# Designing a minibinder against a DUF2511 protein

The target is a DUF2511 domain-containing protein from Pseudomonadota.

Target sequence: MKNWFIVLAVACAASPAVAQDFPGAMIADFYMENFSTPKGWTLSYKGNERGTQVFVMDRDLDAFPQPGFLQPIEQLRRVMCGDEALKAMIAAGTIVRVDARDKQDGKTSVTKGPQLTRC

Starting minibinder sequence: SEEEKKKIIRRAKKKLRMFVESMEDDLDELEENGPDEEVIKRIEYNTKIFLMMMKALLKRLRQ

Modelled complex:
């Protein structure tokens, strides 16, 4: 049963996120199609973690240093709560979170962000 | 502009493809494993989200 190993490996690595990928993937796709991110930032959809749609904001801080007050969640909040369609999806019960994945001094670090549950 | 409206239609087609693929996966799961309330609820939620997204794109076409 070679296929069950592949399925289990994928399920273990991204199990809850893969099973619930549609809403987050579509939201991320719509977000990136219609809104920009700050220079050096790239938004992507990671998956569903226990009902929360988790995004990752990749930041190249070596090429585009950022002020300490600029936060991925605040960028996400402004866009998602400022757009009629994205705001309606939050109101319908979509819970989102954005984690920062920062590249600095050749090293990558991940900071878990807070949840956005309402506008 | 006519080019902006063509982009909106193209993006709507992309969203439809994503929704159909997700729905087919969920329906396959029900066919294989039998009725599962969590899968049914996921289908209902995904349909609601797709409808909201499509309405937004169609509203932009009317402008």
């Amino acid at each position: 049963m070679k296929n069950w190993f592949i399925v289990l490996a994928v399920a273990c690595a991204a199990s809850p996120a893969v099973a619930q990928d549609f809403p987050g993937a579509m939201i991320a796709d719509f977000y990136m199609e219609n809104f920009s991110t700050p220079k050096g930032w790239t938004l992507s959809y990671k998956g569903n973690e226990r009902g929360t749609q988790v995004f990752v904001m990749d930041r190249d801080l070596d090429a585009f240093p950022q002020p300490g007050f600029l936060q991925p969640i605040e960028q996400l909040r402004r866009v998602m709560c400022g757009d009629e369609a994205l705001k309606a999806m939050i109101a319908a019960g979509t819970i989102v979170r954005v984690d920062a994945r920062d590249k600095q001094d050749g090293k990558t670090s991940v900071t878990k962000g807070p949840q956005l549950t309402r506008c | 502009s006519e080019e902006e409206k063509k982009k909106i239609i193209r993006r709507a087609k992309k969203k439809l493809r994503m929704f159909v693929e997700s729905m087919e996966d969920d329906l396959d799961e029900l066919e294989e494993n039998g009725p599962d309330e969590e899968v049914i609820k996921r289908i209902e939620y995904n349909t609601k989200i797709f409808l909201m997204m499509m309405k937004a794109l169609l509203k932009r076409l009317r402008q």

Every structure and outcome below is a computed prediction, not a laboratory measurement.

## Round 1: R42E

R42E, in the binder's second helix, gives a large predicted loss against the starting design. Arg42 rests against the target's Gln20, whereas the glutamate variant cannot be placed on the target reliably. The substitution shortens the side chain and reverses its charge, which may be unwelcome near the target's acidic Asp21. The starting design remains the current lead.

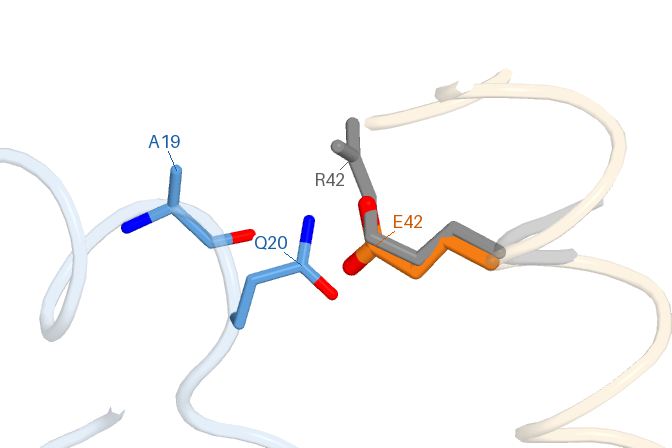
R42E overlaid on the earlier design's pose near target Ala19 and Gln20, with the old side chain in gray, the new one in orange and target residues in blue. Throughout, dashed lines are the polar contacts of just the one model drawn; the text goes by what most predictions agree on, which may be fewer bonds.

## Round 2: N46D

N46D, also in the second helix, outperforms the current lead in silico by a wide margin. Asn46 lies against the target's Phe22 and Pro23, and the similarly shaped Asp46 keeps both contacts. What changes is nearby: the binder's Met18 and Phe50 now also meet Phe22. The benefit may come from a better fit of these hydrophobic side chains around the target's ring, more than from the new charge itself. N46D is carried forward.

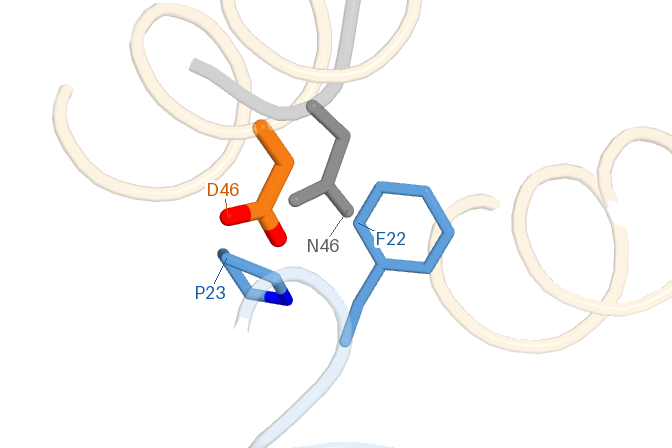
N46D beside target Phe22 and Pro23.

## Round 3: F50N

F50N, one turn further along the second helix, is expected to hurt badly. Phe50 contacts Phe22, which sits in a target loop, and with asparagine in its place no dependable binding arrangement emerges. A small polar amide is probably a poor replacement for a broad nonpolar ring against another aromatic residue. The binder keeps Phe50.

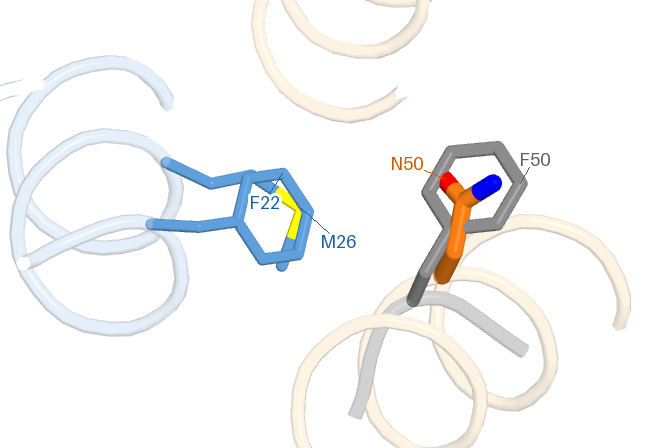
F50N superimposed on the earlier design's pose, with target Phe22 and Met26.

## Round 4: K59Y

Near the end of the second helix, K59Y brings a large predicted loss. Lys59 forms a salt bridge with the target's Glu84, while the tyrosine variant's position on the target is uncertain. It is tempting to blame the missing salt bridge, but the substitution also introduces a bulky ring, and this round alone cannot separate the two effects. The current lead is unchanged.

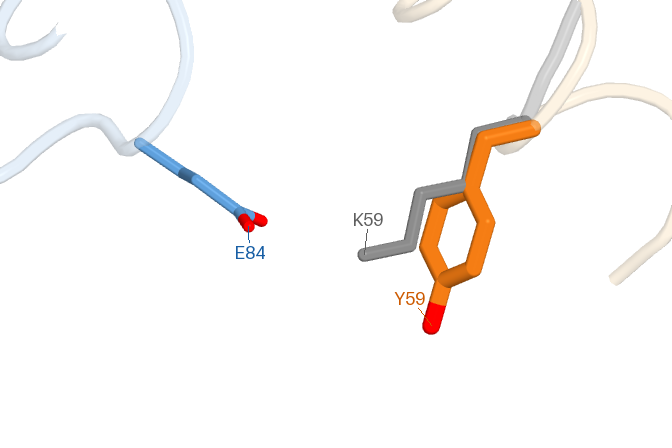
K59Y laid over the earlier design's pose, next to target Glu84.

## Round 5: K15Y

K15Y, in the first helix, yields a predicted gain. Lys15 lies across Met26, Asp29 and Phe30 on a target helix and forms salt bridges with the target's Asp29 and Glu33. Tyr15 gives up those bridges but keeps the packing, and it hydrogen bonds to Asp29 and to the backbone of Phe30. Elsewhere, binder Arg11 gains a salt bridge to Asp29, binder Tyr45 loses a hydrogen bond to the backbone of target Thr94, and binder Asp46 loses contact with target Pro23.

Tyrosine plausibly suits this mixed surface because its ring can cover nonpolar side chains while its hydroxyl reaches polar partners. K15Y joins N46D in the current lead.

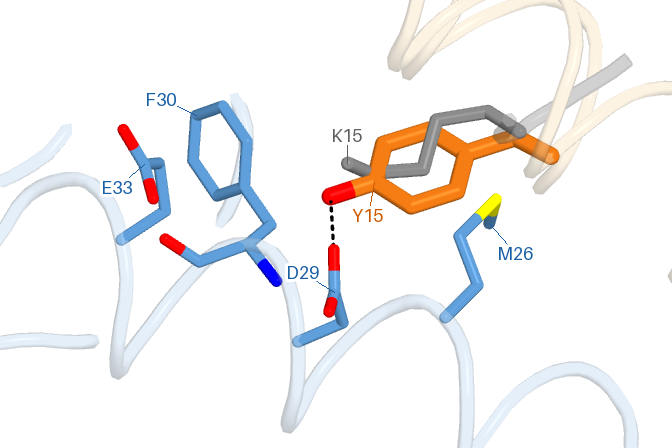
K15Y among target Met26, Asp29, Phe30 and Glu33.

## Round 6: D46F

D46F makes essentially no predicted difference. Asp46 touches the target's Phe22, and Phe46 reaches both Phe22 and Pro23. Since a small acid and a large aromatic do equally well, negative charge does not seem to be required at this position. The contacts do not show what the two share that asparagine lacks. Asp46 stays.

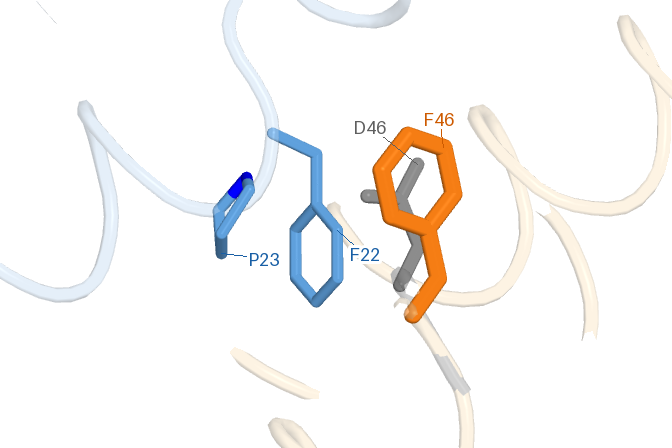
D46F with target Phe22 and Pro23.

## Round 7: R11Q

With R11Q in the first helix, the design performs about as well as the current lead in silico. Arg11 forms salt bridges with the target's Asp29 and Glu33 and also leans on Glu33. The neutral Gln11 only grazes target Phe30, Glu33 and Asn34, while binder Lys7 picks up a hydrogen bond to the Glu33 backbone. The salt bridges appear to add little overall, as is common when water competes for charged groups. The substitution is not adopted.

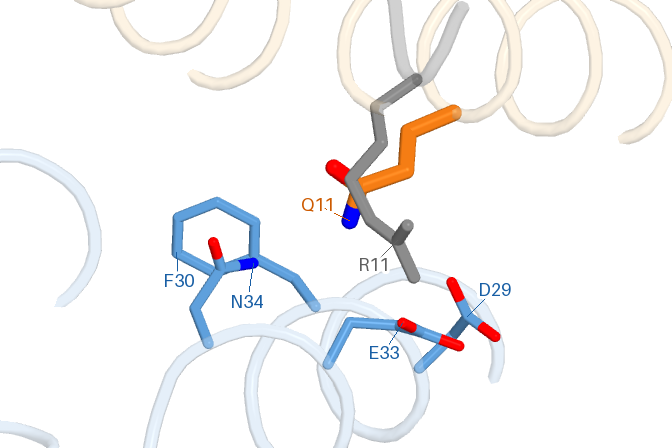
R11Q near target Asp29, Phe30, Glu33 and Asn34.

## Round 8: M18I

M18I, in the first helix, sharply underperforms in silico. Met18 nestles against the target's Phe22, Ala25 and Met26, but the isoleucine variant has no well-defined placement. Both residues are hydrophobic, so shape is the likelier cause. Methionine is long and flexible, whereas isoleucine branches next to the backbone and may be unable to fit the same space. Met18 is retained.

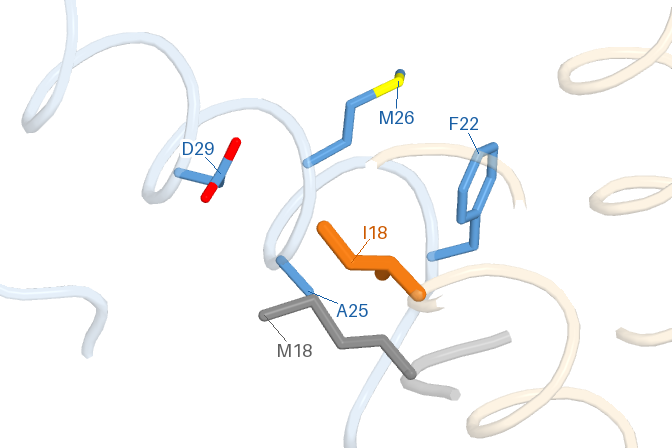
M18I with target Phe22, Ala25, Met26 and Asp29.

## Round 9: K59N

K59N is expected neither to help nor to hurt. The salt bridge from Lys59 to the target's Glu84 disappears, and Asn59 makes no lasting contact in its place. This clarifies round 4: because the bridge is dispensable, the loss with tyrosine probably reflects something about that side chain, perhaps its bulk. The current lead keeps Lys59.

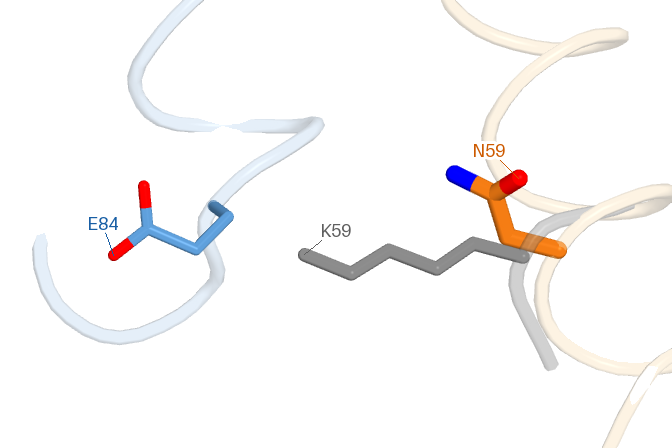
K59N beside target Glu84.

## Round 10: L57F

A large predicted loss follows from L57F, late in the second helix. Leu57 sits against the target's Phe30, whereas Phe57 meets target Ala85 instead. The disturbance spreads: binder Tyr15 loses both its packing and its backbone hydrogen bond with Phe30, and binder Met52 parts from target Met89. The larger ring seems not to fit where leucine does, pushing neighboring contacts apart. Leu57 stays.

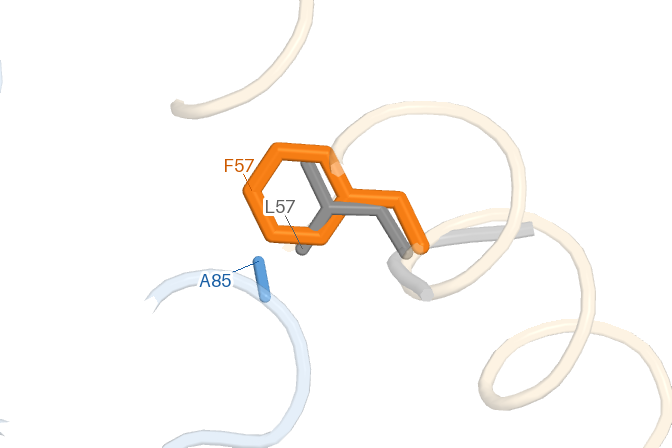
L57F near target Ala85, with the old binder overlaid on the new pose.

## Round 11: V20L

V20L, in the first helix, leaves the prediction about where it was. Neither Val20 nor Leu20 is in consistent contact with the target, so this conservative exchange probably has little opportunity to affect the interface. It is not carried forward.

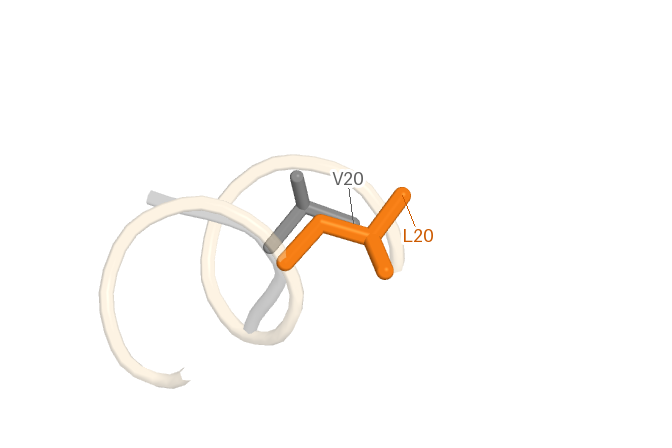
V20L, with no target residue close enough to be drawn.

## Round 12: S22I

S22I, further along the first helix, is expected to hurt considerably. The binder's Ser22 touches the target's Phe22, and Ile22 does too, but the binder as a whole moves. Its Arg11 leaves target Asp29 and Glu33 for Phe30 and Asp83, and its Tyr15 comes to lie against target Phe22. A bulkier, branched residue may crowd a spot that serine fits, so added hydrophobicity beside an aromatic ring is no sure benefit. The current lead keeps serine.

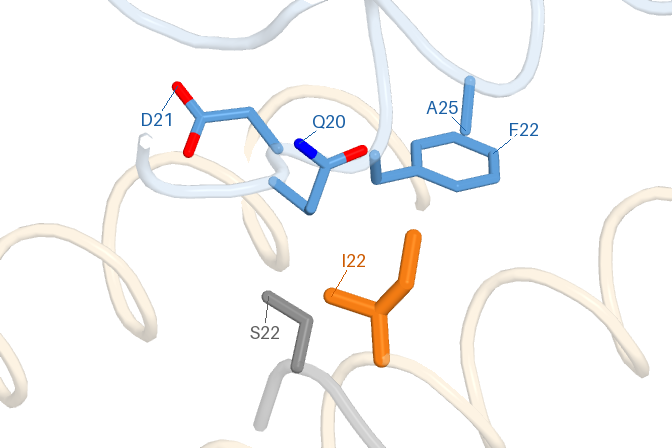
S22I with target Gln20, Asp21, Phe22 and Ala25.

## Round 13: K7Y

K7Y, early in the first helix, falls far short of the current lead in silico. Lys7 only brushes the target's Glu33, while Tyr7 hydrogen bonds to target Asn34 from a displaced binding position. Binder Arg11 again trades target Asp29 and Glu33 for Phe30 and Asp83, and binder Lys14 gains a salt bridge with Glu33. The new polar contacts apparently do not make up for the rearrangement that comes with them. The substitution is dropped.

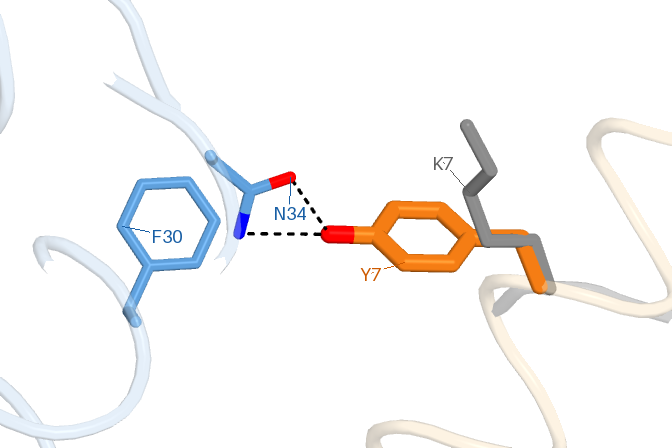
K7Y near target Phe30 and Asn34, with the old binder superimposed on the new pose.

## Round 14: R11N

R11N produces neither a predicted gain nor a predicted loss. Asn11 makes only glancing contact with the target's Asp29 and Glu33, the salt bridge partners of Arg11. As with glutamine, a shorter neutral side chain serves about as well as the charged one. Arg11 remains in the current lead.

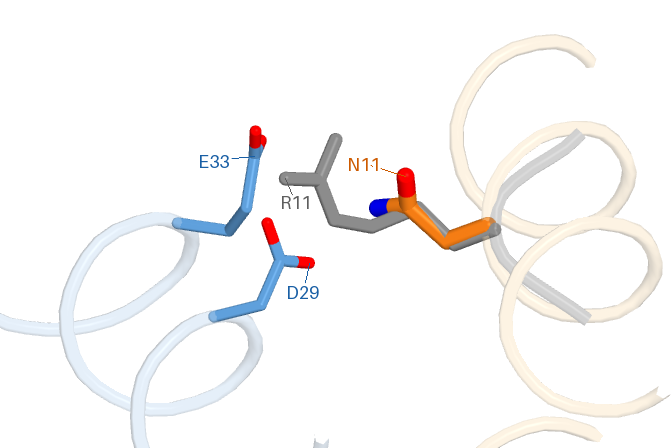
R11N beside target Asp29 and Glu33.

## Round 15: R11V

R11V comes out level with the current lead in silico. Valine cannot form arginine's salt bridges to the target's Asp29 and Glu33, and it has no persistent target contact at all. With glutamine, asparagine and valine all tolerated, binder position 11 seems to contribute little, however well connected its arginine looks. The current lead stands.

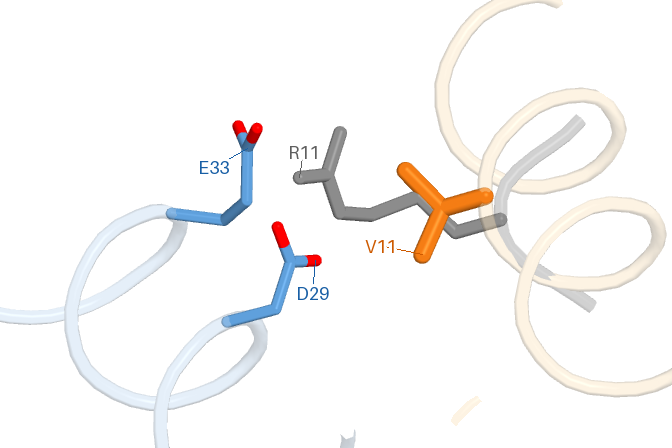
R11V with target Asp29 and Glu33.

## Round 16: R42E

R42E, now made in a design carrying N46D and K15Y, gives a large predicted loss. Here Arg42 has no stable contact with the target, so there is little direct interaction to lose. Glu42, however, puts a negative charge close to the target's Asp21. The binder shifts, its Arg11 moving from target Asp29 and Glu33 to Phe30 and Asp83, and its Lys14 pairing with Glu33. Repulsion between like charges would account for both this result and round 1. Arg42 is kept.

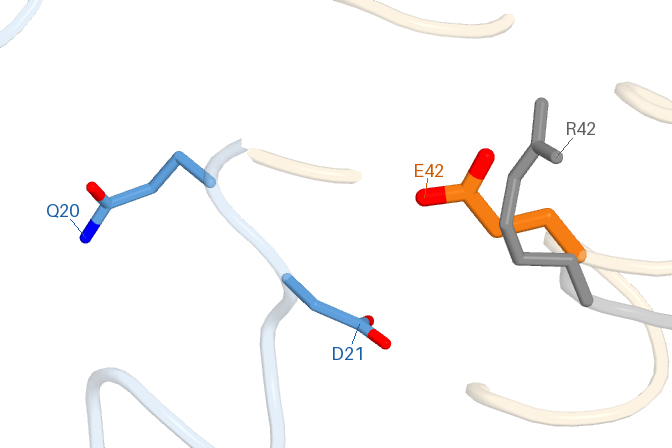
R42E near target Gln20 and Asp21.

## Round 17: M52I

M52I, in the second helix, is expected to help. Met52 covers Ala88, Met89 and Ala92 on a target helix. Ile52 covers Ala85, Ala88 and Met89, and the binder's Lys48 takes over the contact with Ala92. A compact, less flexible side chain may sit better on this alanine-rich surface. The same exchange is a large predicted loss at binder position 18, which shows how much its effect depends on the surroundings. M52I enters the current lead.

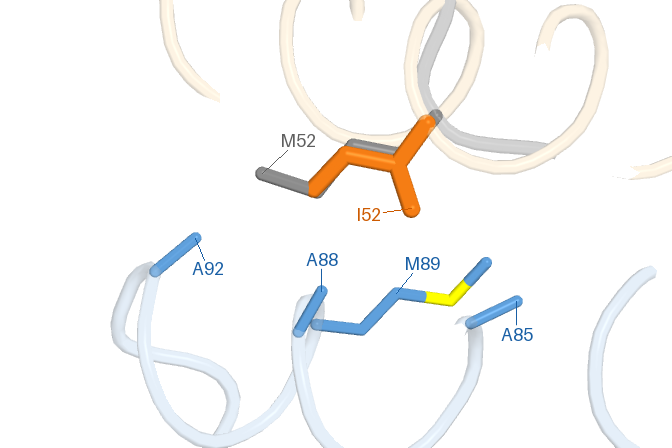
M52I against target Ala85, Ala88, Met89 and Ala92.

## Round 18: A56S

A56S, in the second helix, has no appreciable predicted effect. Ala56 just reaches the target's Ala85, and Ser56 lightly touches both Ala85 and Phe30. Binder Met18 also gains a contact with target Ala25. There seems to be room for a hydroxyl here, but it finds no hydrogen bond partner on the target. Ala56 stays.

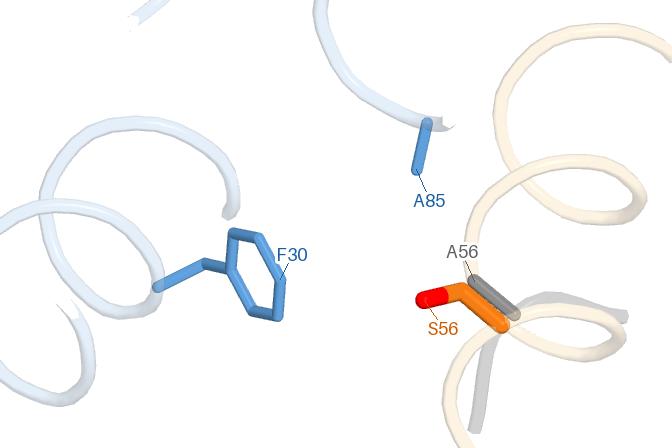
A56S with target Phe30 and Ala85.

## The final design

The best design overall is the one from round 17, which carries K15Y, N46D and M52I. It far outperforms the starting design in silico, and its interface is predicted with confidence.

Final sequence: SEEEKKKIIRRAKKYLRMFVESMEDDLDELEENGPDEEVIKRIEYDTKIFLIMMKALLKRLRQ

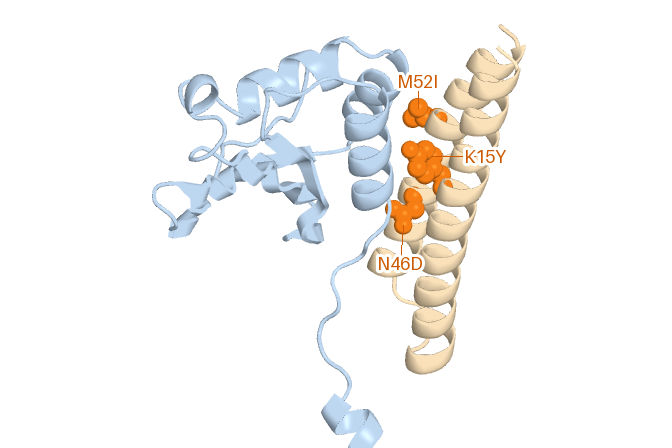
The whole final complex, with the target in pale blue, the binder in pale orange and the side chains that differ from the start as orange spheres.

## What this target wants from a binder

The predictions favor a closely fitted, mostly nonpolar surface around the target's Phe22, which the binder's Phe19, Ser22, Asp46 and Phe50 touch in the final design. They prefer phenylalanine to asparagine at binder position 50, and small serine to isoleucine at 22. At 46, aspartate does much better than asparagine, and phenylalanine does about as well as aspartate. Binder position 18, against target Met26, favors flexible methionine over branched isoleucine.

Along the target helix bearing Met26, Asp29 and Phe30, the predictions favor tyrosine at binder position 15, where it combines packing with hydrogen bonds, and leucine over the larger phenylalanine at 57. Against target Ala85, Ala88 and Met89, they favor compact isoleucine at binder position 52. The binder's Tyr45, Ile49 and Met53 complete the modelled core, although, like Phe19, they are not varied here.

The salt bridges from binder positions 11 and 59 appear optional, and modest changes at 20 and 56 are neutral. The predictions disfavor glutamate at binder position 42, near target Asp21, and tyrosine at the outlying positions 7 and 59. Above all, they favor side chains that fit the available space and leave the binder seated as it is over those that add bulk or a new contact while displacing the rest of the interface.